# Designing a minibinder for phosphohistidine phosphatase SixA

The target is phosphohistidine phosphatase SixA from an Elusimicrobiota bacterium.

Target sequence: MEVAIFRHGHSLSVSESGAAVDFDRILSERGMDEVKKSAINLKNEEFLPKIIFSSPIKRAVETAKIIGDILDIKDVVITDVLKPSNDINKIIDLIKSEDHNTVVVSHIPFVDDLLYGLSGTRFSFTTGSYVRVSINGEKDVKIVSKYTP

Starting binder: SEEERELLKKIIKEFNKLADELEEVADNGGNKERASEIFEELDYFKYLLETFPDSPIVEEALEVHKWIKRWYERYIAR

In silico complex, binder last:
Amino acid sequence: MEVAIFRHGHSLSVSESGAAVDFDRILSERGMDEVKKSAINLKNEEFLPKIIFSSPIKRAVETAKIIGDILDIKDVVITDVLKPSNDINKIIDLIKSEDHNTVVVSHIPFVDDLLYGLSGTRFSFTTGSYVRVSINGEKDVKIVSKYTP
Amino acid sequence: SEEERELLKKIIKEFNKLADELEEVADNGGNKERASEIFEELDYFKYLLETFPDSPIVEEALEVHKWIKRWYERYIAR
Repeated sequence: MEVAIFRHGHSLSVSESGAAVDFDRILSERGMDEVKKSAINLKNEEFLPKIIFSSPIKRAVETAKIIGDILDIKDVVITDVLKPSNDINKIIDLIKSEDHNTVVVSHIPFVDDLLYGLSGTRFSFTTGSYVRVSINGEKDVKIVSKYTP
Repeated sequence: SEEERELLKKIIKEFNKLADELEEVADNGGNKERASEIFEELDYFKYLLETFPDSPIVEEALEVHKWIKRWYERYIAR
């Protein structure tokens, strides 16, 4: 099975978003474009996820919805285990319990720590970037592709 | 009190401004000295926020600080 690990797209500041708090920041036009490019690239790689997991933070949810729209995936699940303040243990368990491909959308450093926990590899996640990881048992973990929009 | 609410609003505004500045510094190749200075100010505001009664806006700011601290330790302090 495979997981595609995304960092959310570029976001407006709190004031630019018209927000009172960080968690209400929204994607910028640049951020939406980054995510569209990445999702199109993932679609061209013929990656077929069944489910998208997202951090509950607004910019991550917006990112997940764009990916879902482009990949034609309706099952977008918002989960607290992907909050950037949490450790990676619960999401690793969730990913490994799935018997189909998934997308995960979160924040730095969480996504880099997740990649490291799965694969022993690190990646410099810029906004909207992703890494695809193949998991075929405990010791057969491979990086399939990386994309920076 | 109304005075406490107005003070809290000012504190949150400054906290948000510092958090935005830290993200900008990090995204632009990260001046470690400047990032460290900003984080020290955010840490001061965290302790100040802890003196206020619990409320959704205080709780969210403290959650943001917790995430920023993790980010800072991962990319700047190391």

All structures and outcomes here are computed predictions, untested by experiment.

## E23→Y/K66→Q/W67→I

Does E23→Y/K66→Q/W67→I help or harm predicted binding?

Neither, really, so the start remains the working design. In binder helix 1, Y23 trades a salt bridge with target R25 for packing and a hydrogen bond to target D22. In helix 3, Q66 only grazes target S85, while I67 loses a hydrogen bond to target I108's backbone but lies against F23, P84 and S85. Binder E63 gains a salt bridge to target K83. Gains and losses may cancel.

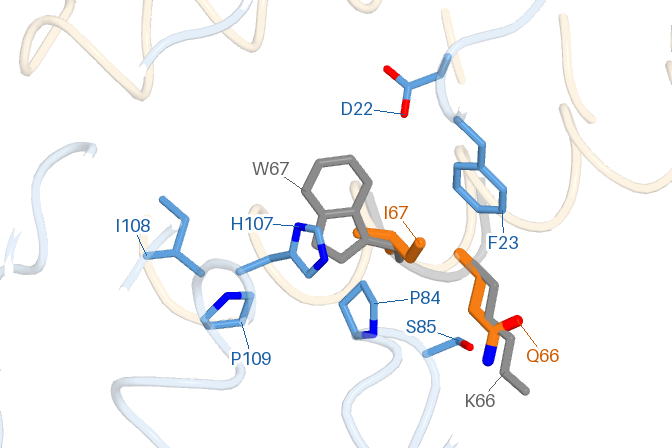
W67→I and K66→Q near target F23, P84 and S85, with old side chains gray, new ones orange and target residues blue. Here and below, any dashes link polar atoms that lie close in one sampled model; the description keeps to bonds found in a majority of the models.

## E60→T/E63→L/V64→K/Y75→F

Before I order E60→T/E63→L/V64→K/Y75→F, is it expected to hurt binding?

Yes, predicted binding suffers, and the model cannot place the variant reliably. In the working design, binder E60, E63 and V64 all touch target F23, and Y75 rests on target I108 and P109. A long, charged lysine may fit poorly in valine's place.

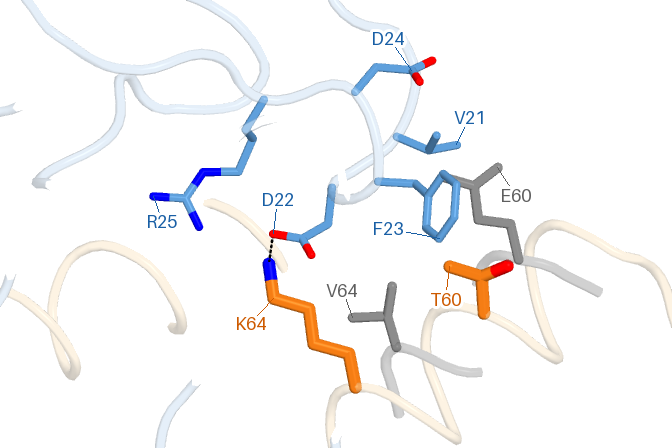
E60→T and V64→K near target V21, D22 and F23.

## V64→T/W67→G/R70→K/R74→Y

If the working design acquires V64→T/W67→G/R70→K/R74→Y, which way would binding move?

Downward, the model predicts, with no dependable pose. Glycine removes the ring lying on target P84 and tends to loosen helices. The swaps also replace R70, which hydrogen-bonds to the target backbone at P84 and N86, and R74, which pairs with target D112 and D113. No single swap can be blamed.

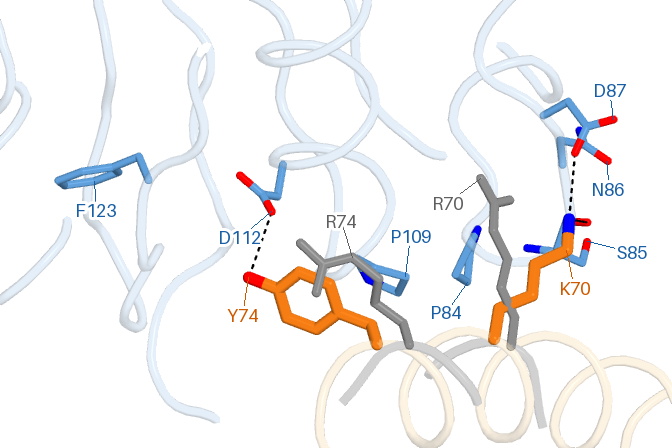
R70→K and R74→Y near target P84, N86, P109 and D112.

## I57→M/E63→L/W67→L/R70→Y

Is I57→M/E63→L/W67→L/R70→Y predicted to bind more tightly or more loosely than the working design?

More loosely, and its placement is uncertain. Binder I57 normally touches target V21. Leucines cannot reproduce the hydrogen bonds from binder E63 to target S85 or from binder W67 to target I108, and losing both may be costly.

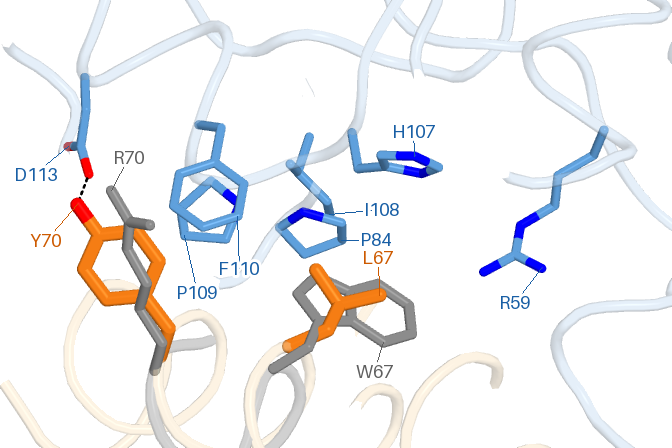
R70→Y and W67→L near target P84, I108 and P109.

## R70→Q/W71→G/R74→H

Would R70→Q/W71→G/R74→H be preferred for engaging the target?

No, the working design is predicted to bind better, and the variant has no trustworthy pose. All three original residues touch target P109, and W71 also covers I108. Shrinking them together probably leaves that nonpolar patch exposed.

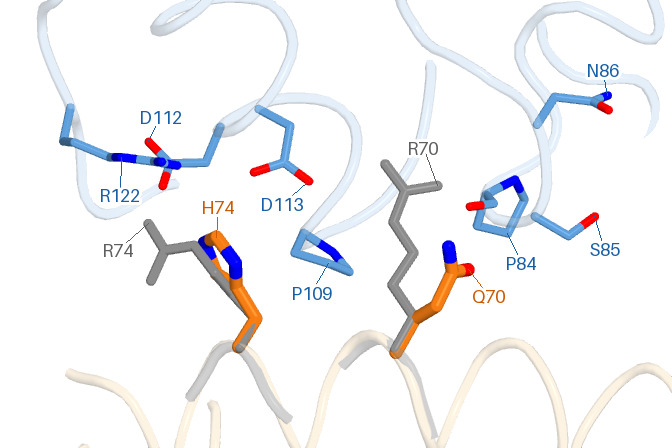
R74→H and R70→Q near target N86, P109 and D112.

## W67→V/Y75→I

Is W67→V/Y75→I a stronger binder?

No, it is predicted to be weaker, with no settled pose. Two aromatics that reach target I108 become short, branched residues. Isoleucine at 67 is tolerated in the first trial, so losing Y75 may matter, though valine could simply be too small.

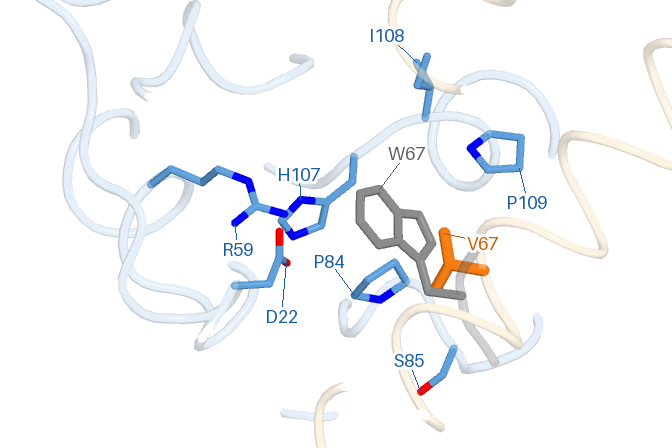
W67→V near target P84, I108 and P109.

## D27→S/I57→L/E60→D/V64→A

Does D27→S/I57→L/E60→D/V64→A help or harm?

It harms predicted binding and leaves the pose unresolved. Serine cannot keep the salt bridge from binder D27, in helix 1, to target R7. The shorter residues at 60 and 64 may also fall short of the target's V21–F23 stretch.

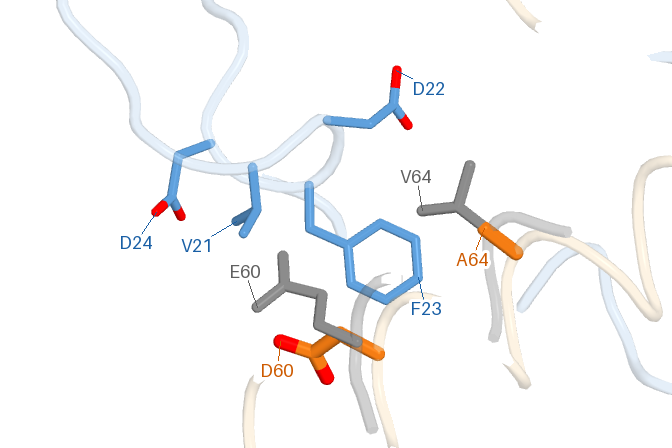
E60→D and V64→A near target V21, D22 and F23.

## E60→V/W71→D/R74→A

Would ordering E60→V/W71→D/R74→A mean giving up binding?

Yes, according to the model, which finds no convincing arrangement. Aspartate puts a charge where tryptophan covers target I108 and P109, plausibly a poor match. Valine and alanine also give up side-chain bonds to the target's F23 backbone and its D112/D113 pair.

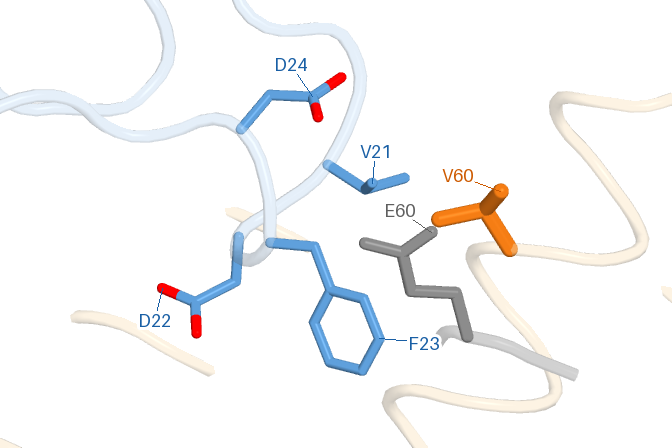
E60→V near target V21, D22 and F23.

## I12→S/E60→W/W67→M/R74→L

Where would binding go with I12→S/E60→W/W67→M/R74→L?

Most likely down, with no reliable pose. Binder I12, in helix 1, only brushes target A20. The other swaps replace polar contacts to target F23, I108, D112 and D113 with largely nonpolar side chains, which may matter more.

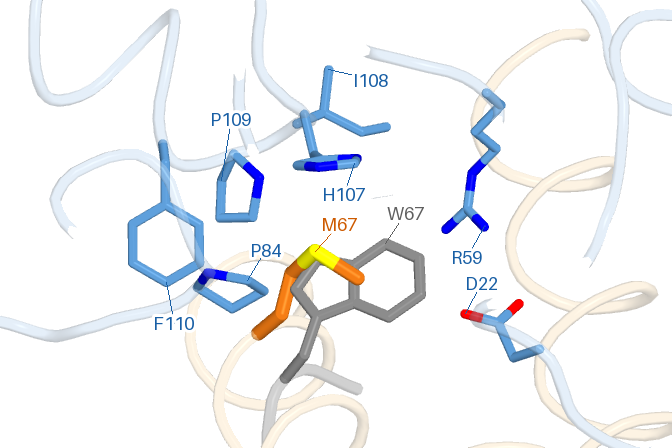
W67→M near target P84, I108 and P109.

## E60→L/V64→T/Y75→H

Is E60→L/V64→T/Y75→H tighter or looser than the working design?

Looser, by prediction, and its position is unclear. Leucine drops the hydrogen bond to target F23's backbone. Threonine and histidine bring more polar groups toward target F23 and I108, which may weaken packing there.

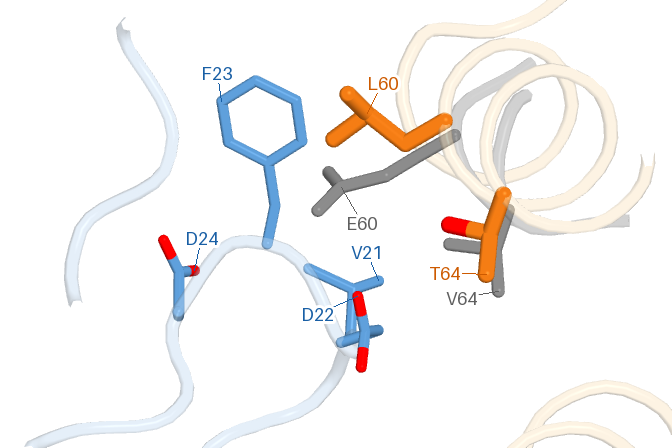
E60→L and V64→T near target V21, D22 and F23.

## E60→N/E63→D/K66→R/R74→L

Would the model prefer E60→N/E63→D/K66→R/R74→L?

No, neither design is predicted to bind better, so the start stays. The residues facing target F23 and S85 remain polar, while leucine gives up the salt bridges to target D112 and D113. The pose is uncertain, so contacts cannot explain the tie.

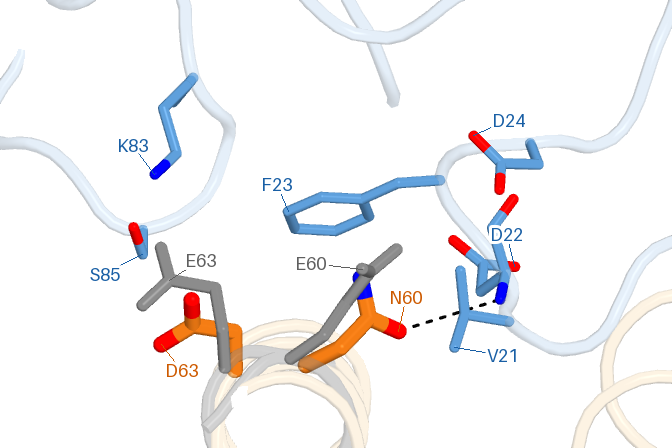
E60→N and E63→D near target F23, K83 and S85.

## I12→L/D20→E/G29→K/R74→Y

Is I12→L/D20→E/G29→K/R74→Y a stronger binder?

Yes, it is predicted to be much stronger and becomes the working design. In helix 1, the longer E20 keeps its hydrogen bond to target V14's backbone and now also packs against that residue. L12 only skims the target, and K29, in a loop, makes no lasting contact.

Binder Y74 exchanges salt bridges for packing and a hydrogen bond with target D112, staying against P109 and removing a positive charge near target R122. Binder W67 also reaches target F23. R74→Y appears in an earlier unfavorable combination too, so credit stays with the set.

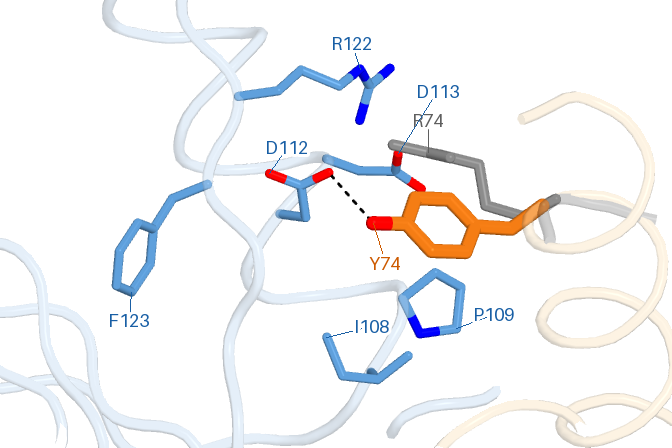
R74→Y near target P109, D112 and R122.

## K66→I/R70→K

Does K66→I/R70→K help or harm?

It helps predicted binding, and both swaps carry forward. Binder I66 keeps the contact with target S85. K70 touches it too, but loses arginine's backbone hydrogen bonds, now at target S85 and N86. Binder E63 gains packing on target F23 and a salt bridge with K83, perhaps because lysine 66 no longer competes for its charge.

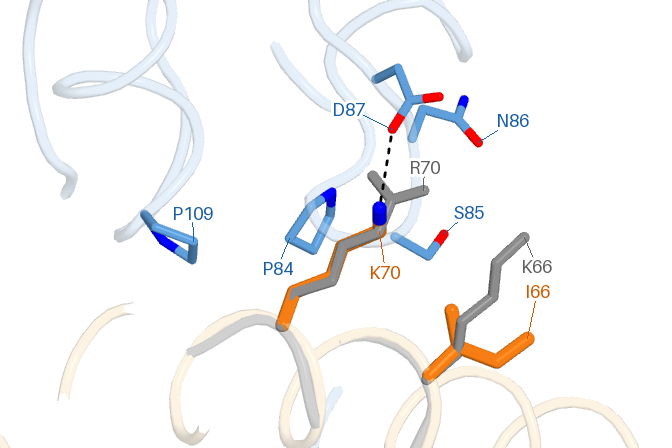
R70→K and K66→I near target P84, S85 and N86.

## E23→N/I57→Y/W67→Y/Y74→D

Before I order E23→N/I57→Y/W67→Y/Y74→D, does it hurt?

Yes, predicted binding suffers badly, and no firm pose emerges. Aspartate at 74 would face target D112, inviting repulsion, and asparagine cannot keep the salt bridge to target R25. The tyrosines alter residues touching target V21, F23 and P84, with effects that cannot be separated.

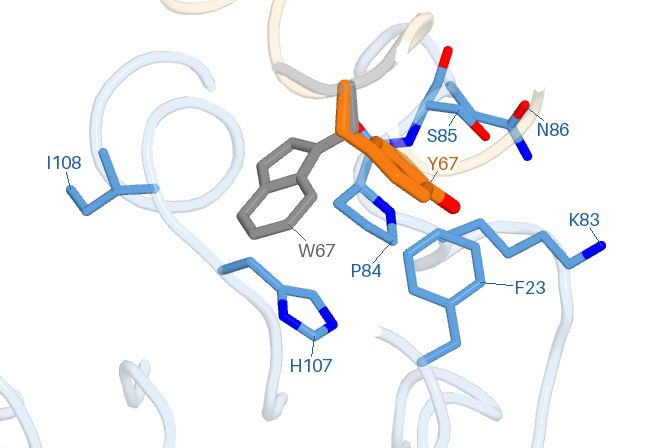
W67→Y, with the variant laid onto the earlier design's pose, near target F23, P84 and I108.

## E20→Y/K70→Y/R78→Y

Which way would binding move with E20→Y/K70→Y/R78→Y?

Sharply downward, the model predicts. Binder Y20 loses its hold on target V14 and lies against S13 and R25. At the binder's tail, Y78 forfeits a salt bridge with target D112. Y70 reaches target P109 and hydrogen-bonds to D113, but binder E63 loses its bond to target S85. The new contacts apparently fail to repay these losses.

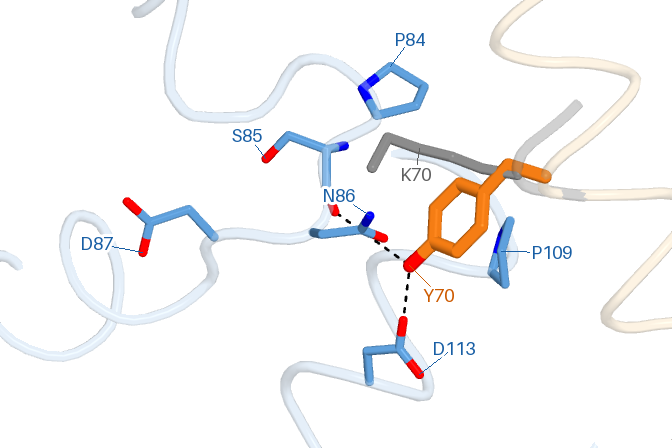
K70→Y near target S85, P109 and D113.

## I57→Y/E60→L/W71→L

Is I57→Y/E60→L/W71→L tighter or looser?

Tighter, by prediction, and it becomes the working design. Binder Y57 spans target A20 as well as V21. L60 stays against target V21 while removing a negative charge near target D24, and L71 still covers target I108 and P109. Binder E23 gains a salt bridge to target R7. Wider packing and less repulsion may explain the gain, although I57→Y and E60→L each also appear in unfavorable combinations.

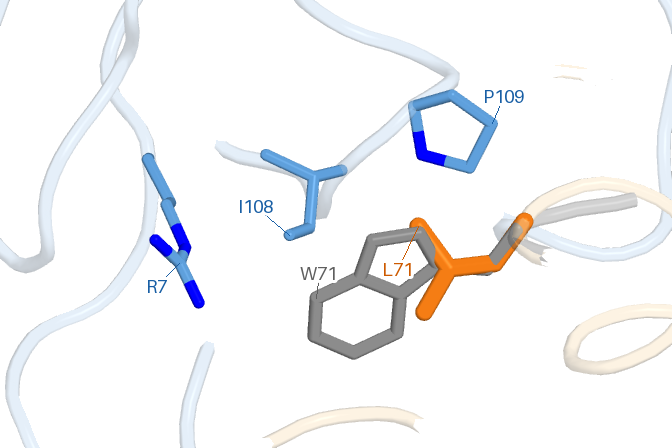
W71→L near target R7, I108 and P109.

## The resulting design

The best design combines I12→L/D20→E/G29→K/R74→Y, K66→I/R70→K and I57→Y/E60→L/W71→L. It has a confidently modelled interface and is predicted to bind far better than the start.

Final binder: SEEERELLKKILKEFNKLAEELEEVADNKGNKERASEIFEELDYFKYLLETFPDSPYVELALEVHIWIKKLYEYYIAR

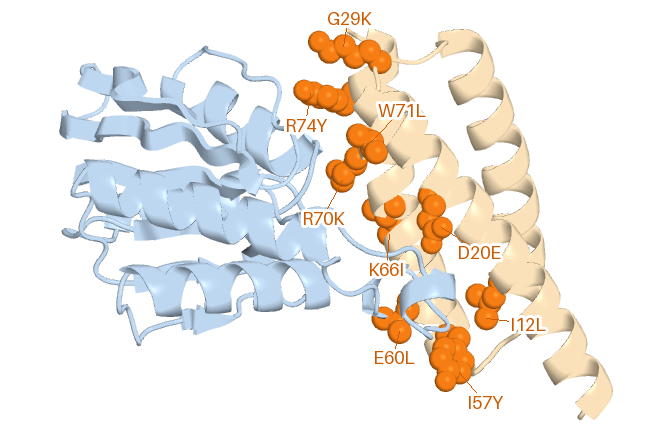
The whole final complex, with the target pale blue, the binder pale orange and side chains that differ from the start as orange spheres.

## What does this target want from a binder?

The predictions favor a largely nonpolar face on binder helix 3: Y57 and L60 against target V21, V64 and W67 against F23, I66 against S85, and L71 and Y74 against P109. Position 71 accepts leucine or tryptophan, and uncharged Y74 can still hydrogen-bond to target D112.

Polar anchors complete the predicted interface. Binder N16 and E20 hydrogen-bond to the target backbone at A20 and V14, acidic E23 and D27 meet target R7, E23 also meets R25, and E63 engages target K83 and S85.

The predictions disfavor sets that put glycine at binder 67 or 71, aspartate at 71 or 74, or tyrosine at 70, as well as every set replacing V64 or Y75. Because swaps always come in groups, these are leads about individual positions and remain unproven.